Target, a bacterial tetratricopeptide repeat protein: MFGQWKKILVVAIVAFVLYMGCNSQTMLKTESFFRKENPNLAMTPKVCYFLGNIAYMTFRYQLAVSIIDRNLKDFPYAPGATNAEFRRALSYEKLGKYDTAIKYYEEFLFAHPKDNRYESVSNRVAKLKALHQES

Starting binder, an antibody Fv: VH: EVQLQQSGAELVRPGSSVKISCKGSGYNFNFLFMNWVKQRPGQGLEWIGQILINAGATNYNGKFKGKATLTADKSSSTAYMQLSSLTSEDSAVYFCASSDPEYYQAMAFWGQGTSVTVSS VL: DIVLTQSPASLTVSLGQRATISCRASESVDYRGISVMHWYQQKPGQPPKLLIYRASTLASGIPARFSGSGSRTDFTLTINPVEADDVATYYCQQQLPGRVTFGGGTKLEIK

Binder residues are prefixed here with HC (heavy chain) or LC (light chain), and residues without a prefix belong to the target. Numbering runs sequentially along each chain and follows no antibody scheme. Every structure, and every gain, loss or lack of change described, was a computational estimate rather than a measurement.

The site was largely helical. The heavy chain lay against L109 and F110, the loop residues P113 and K114, and the helical face running from Y118 to A126. The light chain also met F110, along with E107 and A111, and reached out to L72 and E85. Each variant was built on the best design so far, called the parent, and compared with it.

## Variant 1: HC Q105W

In CDR-H3, HC Q105 hydrogen-bonded to Y118 and the L109 backbone while resting against F110 and P113. Its replacement, HC Q105W, was predicted to be a major setback, and the starting design remained the parent.

No reliable binding pose emerged. Tryptophan is bulkier than glutamine and cannot reproduce the hydrogen bonding of its amide, so these particular surroundings may have been unable to accommodate it.

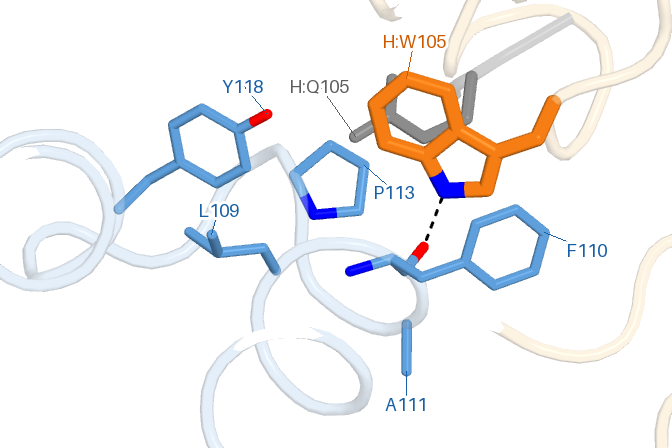
HC Q105W near target L109, F110, P113 and Y118, with the old side chain in gray, the new one in orange and target residues in blue. Each close-up shows one of several predicted models, with close polar atoms joined by dashes; a bond that most other predictions lack is treated as absent in the text.

## Variant 2: HC A57H + T58H + N59R + LC R32Y

In CDR-H2, HC A57 grazed E106, V125 and K129, HC N59 grazed E106, and HC T58 had no lasting contact. LC R32, in CDR-L1, lay against L72 and formed a salt bridge with E85. Together, the four replacements severely compromised predicted affinity and were discarded.

The complex could not be modelled with confidence. Tyrosine lacks the charge needed for the salt bridge, and larger side chains may have crowded CDR-H2, but these effects could not be separated.

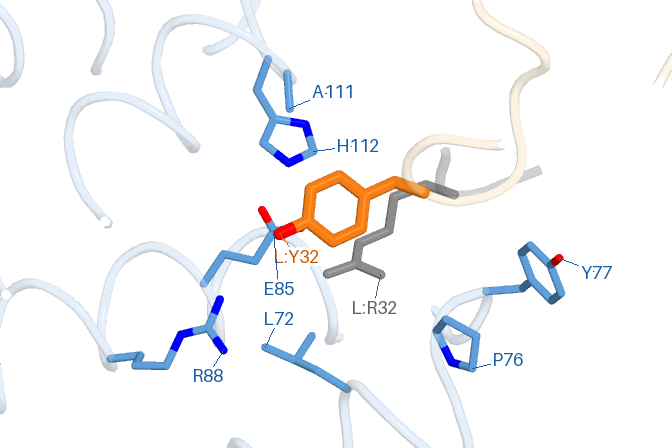
LC R32Y near target L72, Y77, E85 and A111, with the variant laid onto the parent's pose.

## Variant 3: HC P101W

HC P101, in CDR-H3, sat against P113. The computed verdict on HC P101W was that it strongly destabilized binding, and the parent was kept.

The variant had no convincing pose. Proline restricts its own backbone and occupies little space, so tryptophan may have both loosened the loop and obstructed its approach to P113.

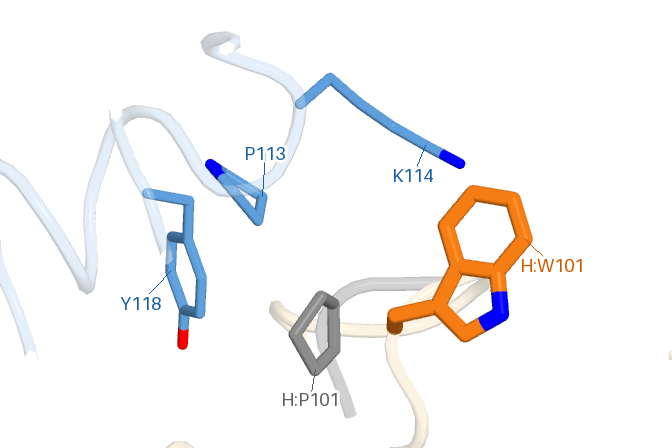
HC P101W near target P113, K114 and Y118, superimposed on the parent's pose.

## Variant 4: HC F31L + L52A + N54K + Y104V

HC F31, in CDR-H1, covered Y118, E119 and S122, and its backbone hydrogen-bonded to Y118. HC L52 brushed L109 and S122, HC N54 hydrogen-bonded to S122 and N123, and HC Y104 leaned on K114. Replacing all four was likely a serious setback, and the set was dropped.

No dependable interface was obtained. Three side chains had shrunk, and a compact amide had become a long, charged lysine. Packing and hydrogen bonding plausibly suffered together, although no single replacement could be blamed.

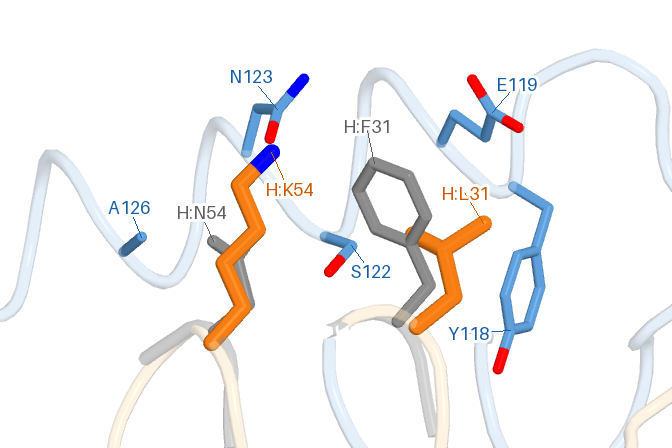
HC F31L + N54K beside target Y118, E119, S122 and N123, laid onto the parent's pose.

## Variant 5: HC A55K

The methyl group of HC A55, in CDR-H2, nestled against V125 and A126. HC A55K sharply reduced predicted affinity and was not retained.

The binder's placement became uncertain. A close approach to two small nonpolar residues probably left little room for lysine, and the nearby K127 and K129 would not have favored more positive charge.

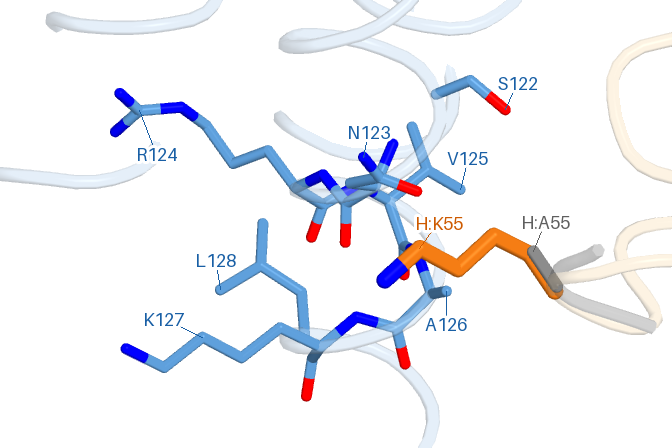
HC A55K beside the target stretch from S122 to L128, including V125 and A126, shown on the parent's pose.

## Variant 6: HC A55S + N59T + S99I + LC Y31L

HC A55 again began against V125 and A126, while HC N59 and HC S99 only skimmed E106 and F110, respectively. LC Y31 hydrogen-bonded to E85 and touched A111. The combination was computed to be highly destabilizing for binding, leaving the parent unchanged.

No trustworthy pose was found. Serine brought a hydroxyl to a nonpolar contact, leucine removed one that had reached E85, and isoleucine added branched bulk to CDR-H3. Any of these could have contributed.

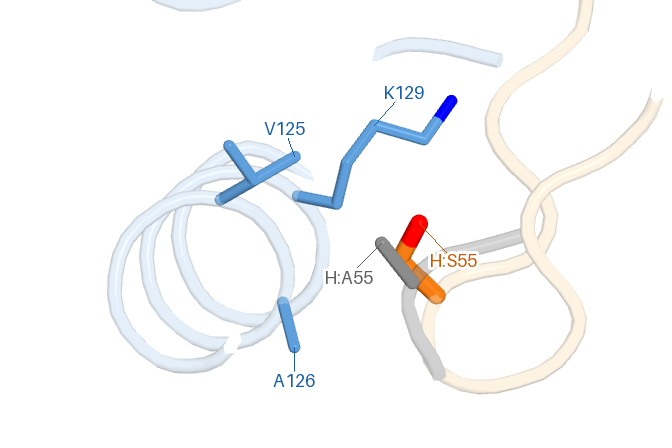
HC A55S near target V125, A126 and K129, overlaid on the parent's pose.

## Variant 7: HC A57T + Q105W + LC T57N + V100Y

HC A57 lay just within reach of E106, V125 and K129, and HC Q105 held its hydrogen bonds to Y118 and the L109 backbone. Neither LC T57, in CDR-L2, nor LC V100, in CDR-L3, made steady contact. This set was predicted to be an improvement and became the parent.

HC T57 packed against E106 and hydrogen-bonded to both it and K129. HC W105 lay against F110, P113 and Y118, with a hydrogen bond to the F110 backbone. LC Y100 also met F110, whereas LC N57 stayed off the target.

Elsewhere, HC F31 reached N123, the HC A55 backbone bonded to K129, and LC Y31 gave up its bond to E85 while gaining contact with F110. HC F33 lost touch with L109, and LC Q95 largely withdrew from F110.

Because HC Q105W alone had fared so poorly, its effect evidently depended on its companions. Polar anchoring by the threonine, or added aromatic packing around F110, may have supported a fit that suited tryptophan. The gain could be assigned only to the group.

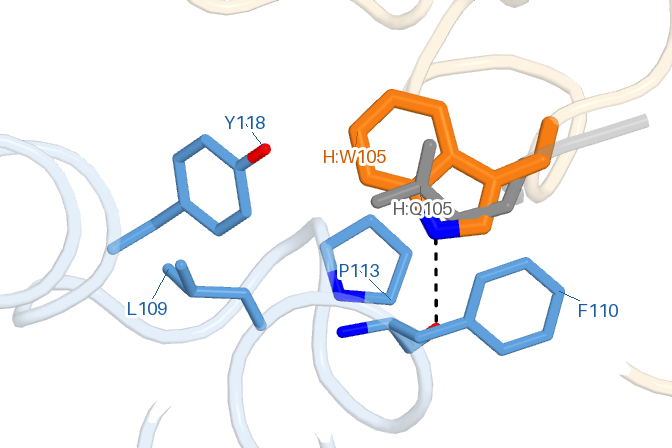
HC Q105W among target L109, F110, P113 and Y118.

## Variant 8: HC F31K + L52M + N54S + LC R32T

In the new parent, HC F31 spanned E119, S122 and N123, with its backbone bonded to Y118. HC L52 lightly touched L109, Y118 and S122, and HC N54 bonded to S122 and N123. LC R32 paired with E85 and lay against Y77 and A111. These replacements greatly weakened modelled binding and were set aside.

A credible pose was lacking. The aromatic ring, the amide and the charge that paired with E85 had disappeared at once, which probably outweighed anything methionine offered.

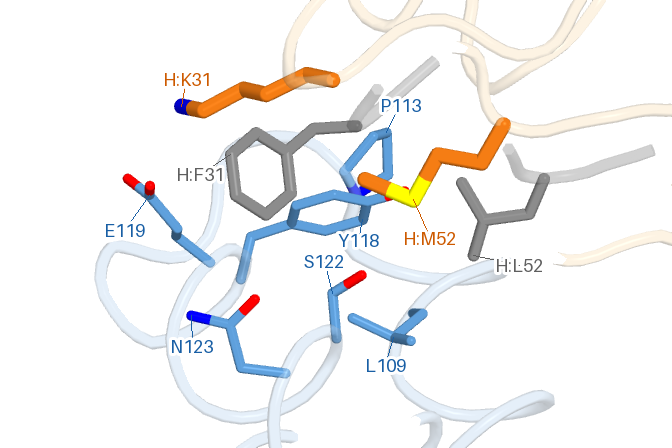
HC F31K + L52M near target L109, Y118, E119, S122 and N123.

## Variant 9: HC N54L + G56Q + LC P97V + Y100N

HC N54 supplied hydrogen bonds to S122 and N123, HC G56 grazed K129, and LC P97 and LC Y100 both rested on F110. The prediction was of strongly destabilized binding, so the parent stood.

The interface was not confidently resolved. Leucine resembles asparagine in size, but its side chain cannot hydrogen-bond. Exchanging glycine and proline may also have reshaped two loops, while the loss of tyrosine would have thinned the cover over F110.

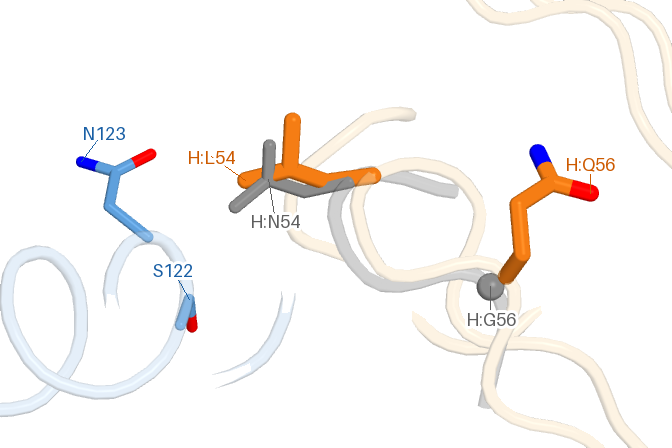
HC N54L + G56Q near target S122 and N123.

## Variant 10: HC L52A + LC R32M + G33Y + Y100F

HC L52 had only glancing contact with L109, Y118 and S122. LC R32 formed the E85 salt bridge, the LC G33 backbone bonded to Y77, and LC Y100 touched F110. This variant was likely a large step backward and was abandoned.

No pose could be trusted. Methionine keeps much of arginine's length without its charge, and tyrosine in place of glycine could have disturbed the backbone near Y77. The comparatively mild LC Y100F could not be judged in this company.

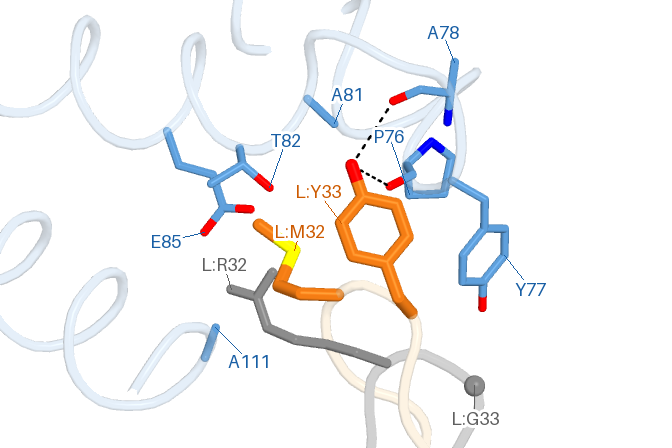
LC R32M + G33Y near target Y77, E85 and A111.

## Variant 11: HC F31N

The ring of HC F31 lay across E119, S122 and N123, and its backbone bonded to Y118. HC F31N alone cut predicted affinity drastically and was not carried forward.

The pose was again indeterminate. Although the neighboring target residues were polar, a small polar side chain did not suffice. The broad ring probably mattered for covering the helix, consistent with the poor showing of the sets containing leucine or lysine here.

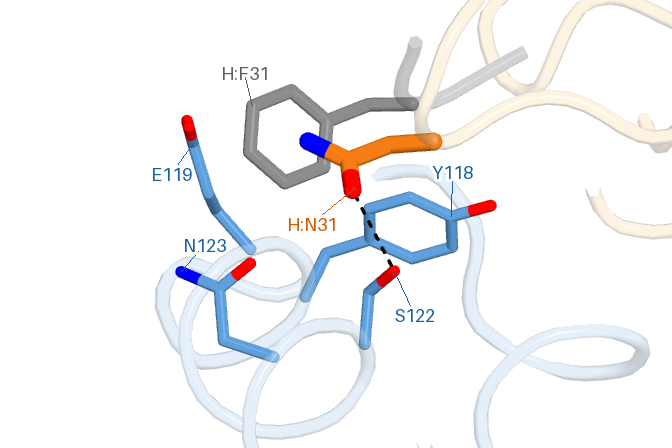
HC F31N beside target Y118, E119, S122 and N123.

## Variant 12: HC A55W + T57Y + P101A + LC R32Q

HC A55 touched V125 and A126, and its backbone bonded to K129. HC T57 bonded to E106 and K129, HC P101 met P113, and LC R32 paired with E85. The computed effect of replacing them was severe destabilization of binding, and the parent was retained.

Modelling gave no firm placement. Two large aromatics may have overfilled the space beside CDR-H2, alanine removed proline's constraint, and glutamine could not form a salt bridge. Their individual costs remained unknown.

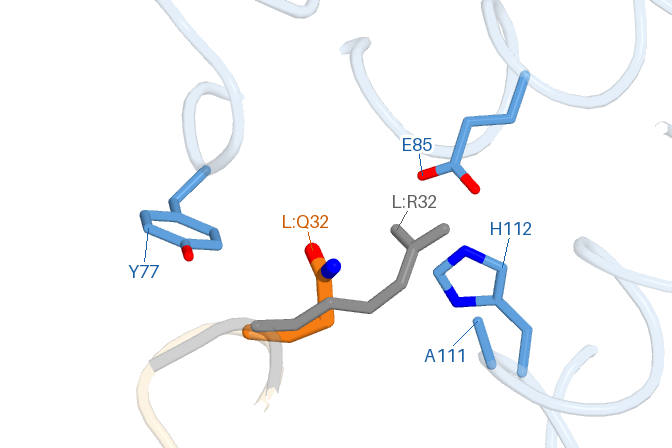
LC R32Q near target Y77, E85, A111 and H112, placed on the parent's pose.

## Variant 13: LC Q95Y

LC Q95, in CDR-L3, was by now only marginally in contact with F110. LC Q95Y was predicted to be a wash and was not adopted.

The tyrosine hydrogen-bonded to the F110 backbone. HC T57 and HC N59 also gained contact with F110, and LC P97 with A111. However, LC Y31 left F110, LC R32 left A111, and LC G33 lost its bond to Y77. Gains elsewhere thus appeared to be offset by a looser CDR-L1.

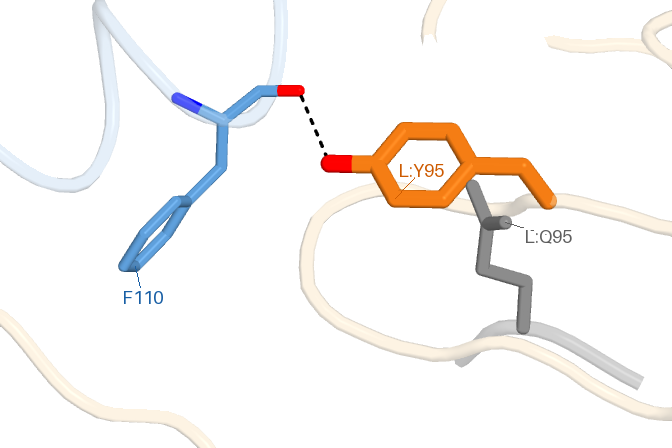
LC Q95Y beside target F110.

## Variant 14: HC L52F

HC L52, in CDR-H2, reached only faintly toward L109, Y118 and S122. HC L52F boosted predicted affinity, and this variant became the parent.

The phenylalanine packed against L109 and S122. HC F31 and HC P101 gained packing on Y118, and HC Y104 on P113, although HC A55 lost V125. The larger ring probably filled space that leucine had left open, keeping the contact with L109 hydrophobic.

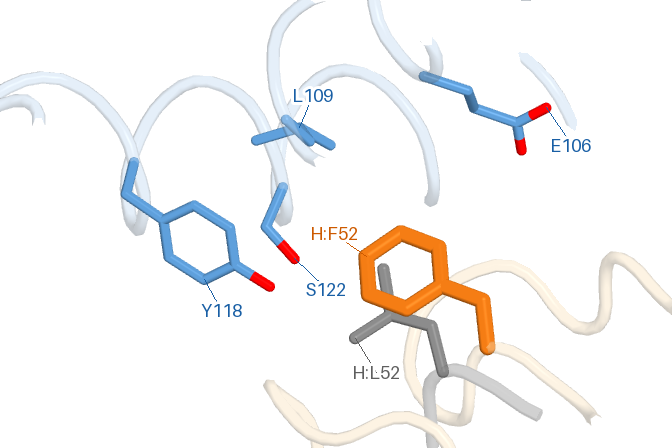
HC L52F near target E106, L109, Y118 and S122.

## Variant 15: HC S99G

HC S99, at the base of CDR-H3, had no persistent target contact in this parent. HC S99G was computed to stabilize binding and was kept.

Glycine made no steady contact either. LC Q95 regained F110, while HC P101 left P113 and Y118, and LC R32 left Y77. These contacts did not explain the gain, though glycine's backbone freedom may have let the loop settle more comfortably.

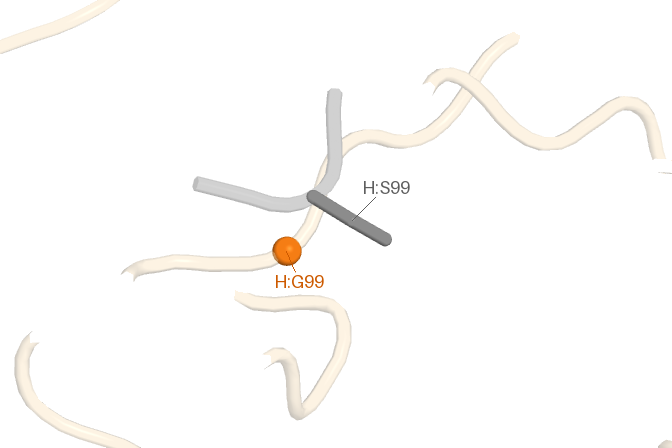
Close-up of HC S99G, with no target residue near enough to be drawn.

## The resulting design

The best design overall carried HC L52F + A57T + S99G + Q105W + LC T57N + V100Y. It was predicted to be far better than the start, and its interface was modelled with confidence.

Final sequence: VH: EVQLQQSGAELVRPGSSVKISCKGSGYNFNFLFMNWVKQRPGQGLEWIGQIFINAGTTNYNGKFKGKATLTADKSSSTAYMQLSSLTSEDSAVYFCASGDPEYYWAMAFWGQGTSVTVSS VL: DIVLTQSPASLTVSLGQRATISCRASESVDYRGISVMHWYQQKPGQPPKLLIYRASNLASGIPARFSGSGSRTDFTLTINPVEADDVATYYCQQQLPGRYTFGGGTKLEIK

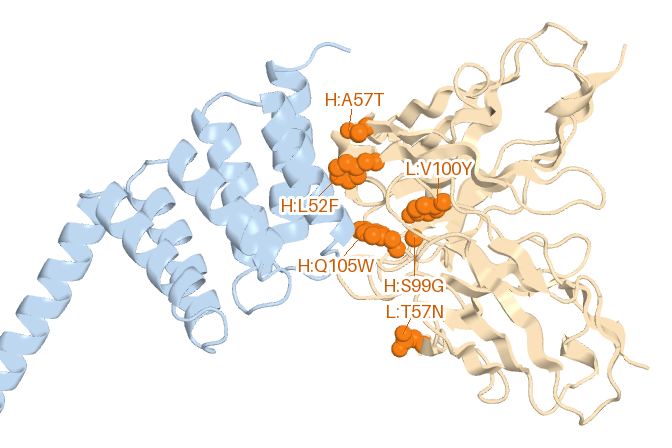
The whole final complex, with the target in pale blue, the binder in pale orange and side chains that differ from the start as orange spheres.

## What the target asked of a binder

The predictions favored aromatic and other ring side chains around F110, supplied by HC F33, HC W105, LC Y31, LC P97 and LC Y100. Tryptophan at HC 105 was favored only with its accompanying replacements. On the neighboring surface, single replacements supported phenylalanine both at HC 31, across the face from Y118 to N123, and at HC 52, against L109 and S122.

Around this core, the preferred design kept compact hydrogen-bonding groups, with HC N54 at S122 and N123 and HC T57 at E106 and K129. Complementary charges paired HC E102 with K114 and LC R32 with E85. None of these polar residues was tested in isolation, although every set that replaced HC N54, HC T57 or LC R32 fared much worse.

The predictions also favored glycine at HC 99, and argued against lysine at HC 55, tryptophan at HC 101 and loss of the ring at HC 31. Added bulk was best placed where a nonpolar side chain fell just short of the target, as at HC 52, while a new hydrogen bond, as at LC 95, brought no predicted benefit when other contacts were lost with it.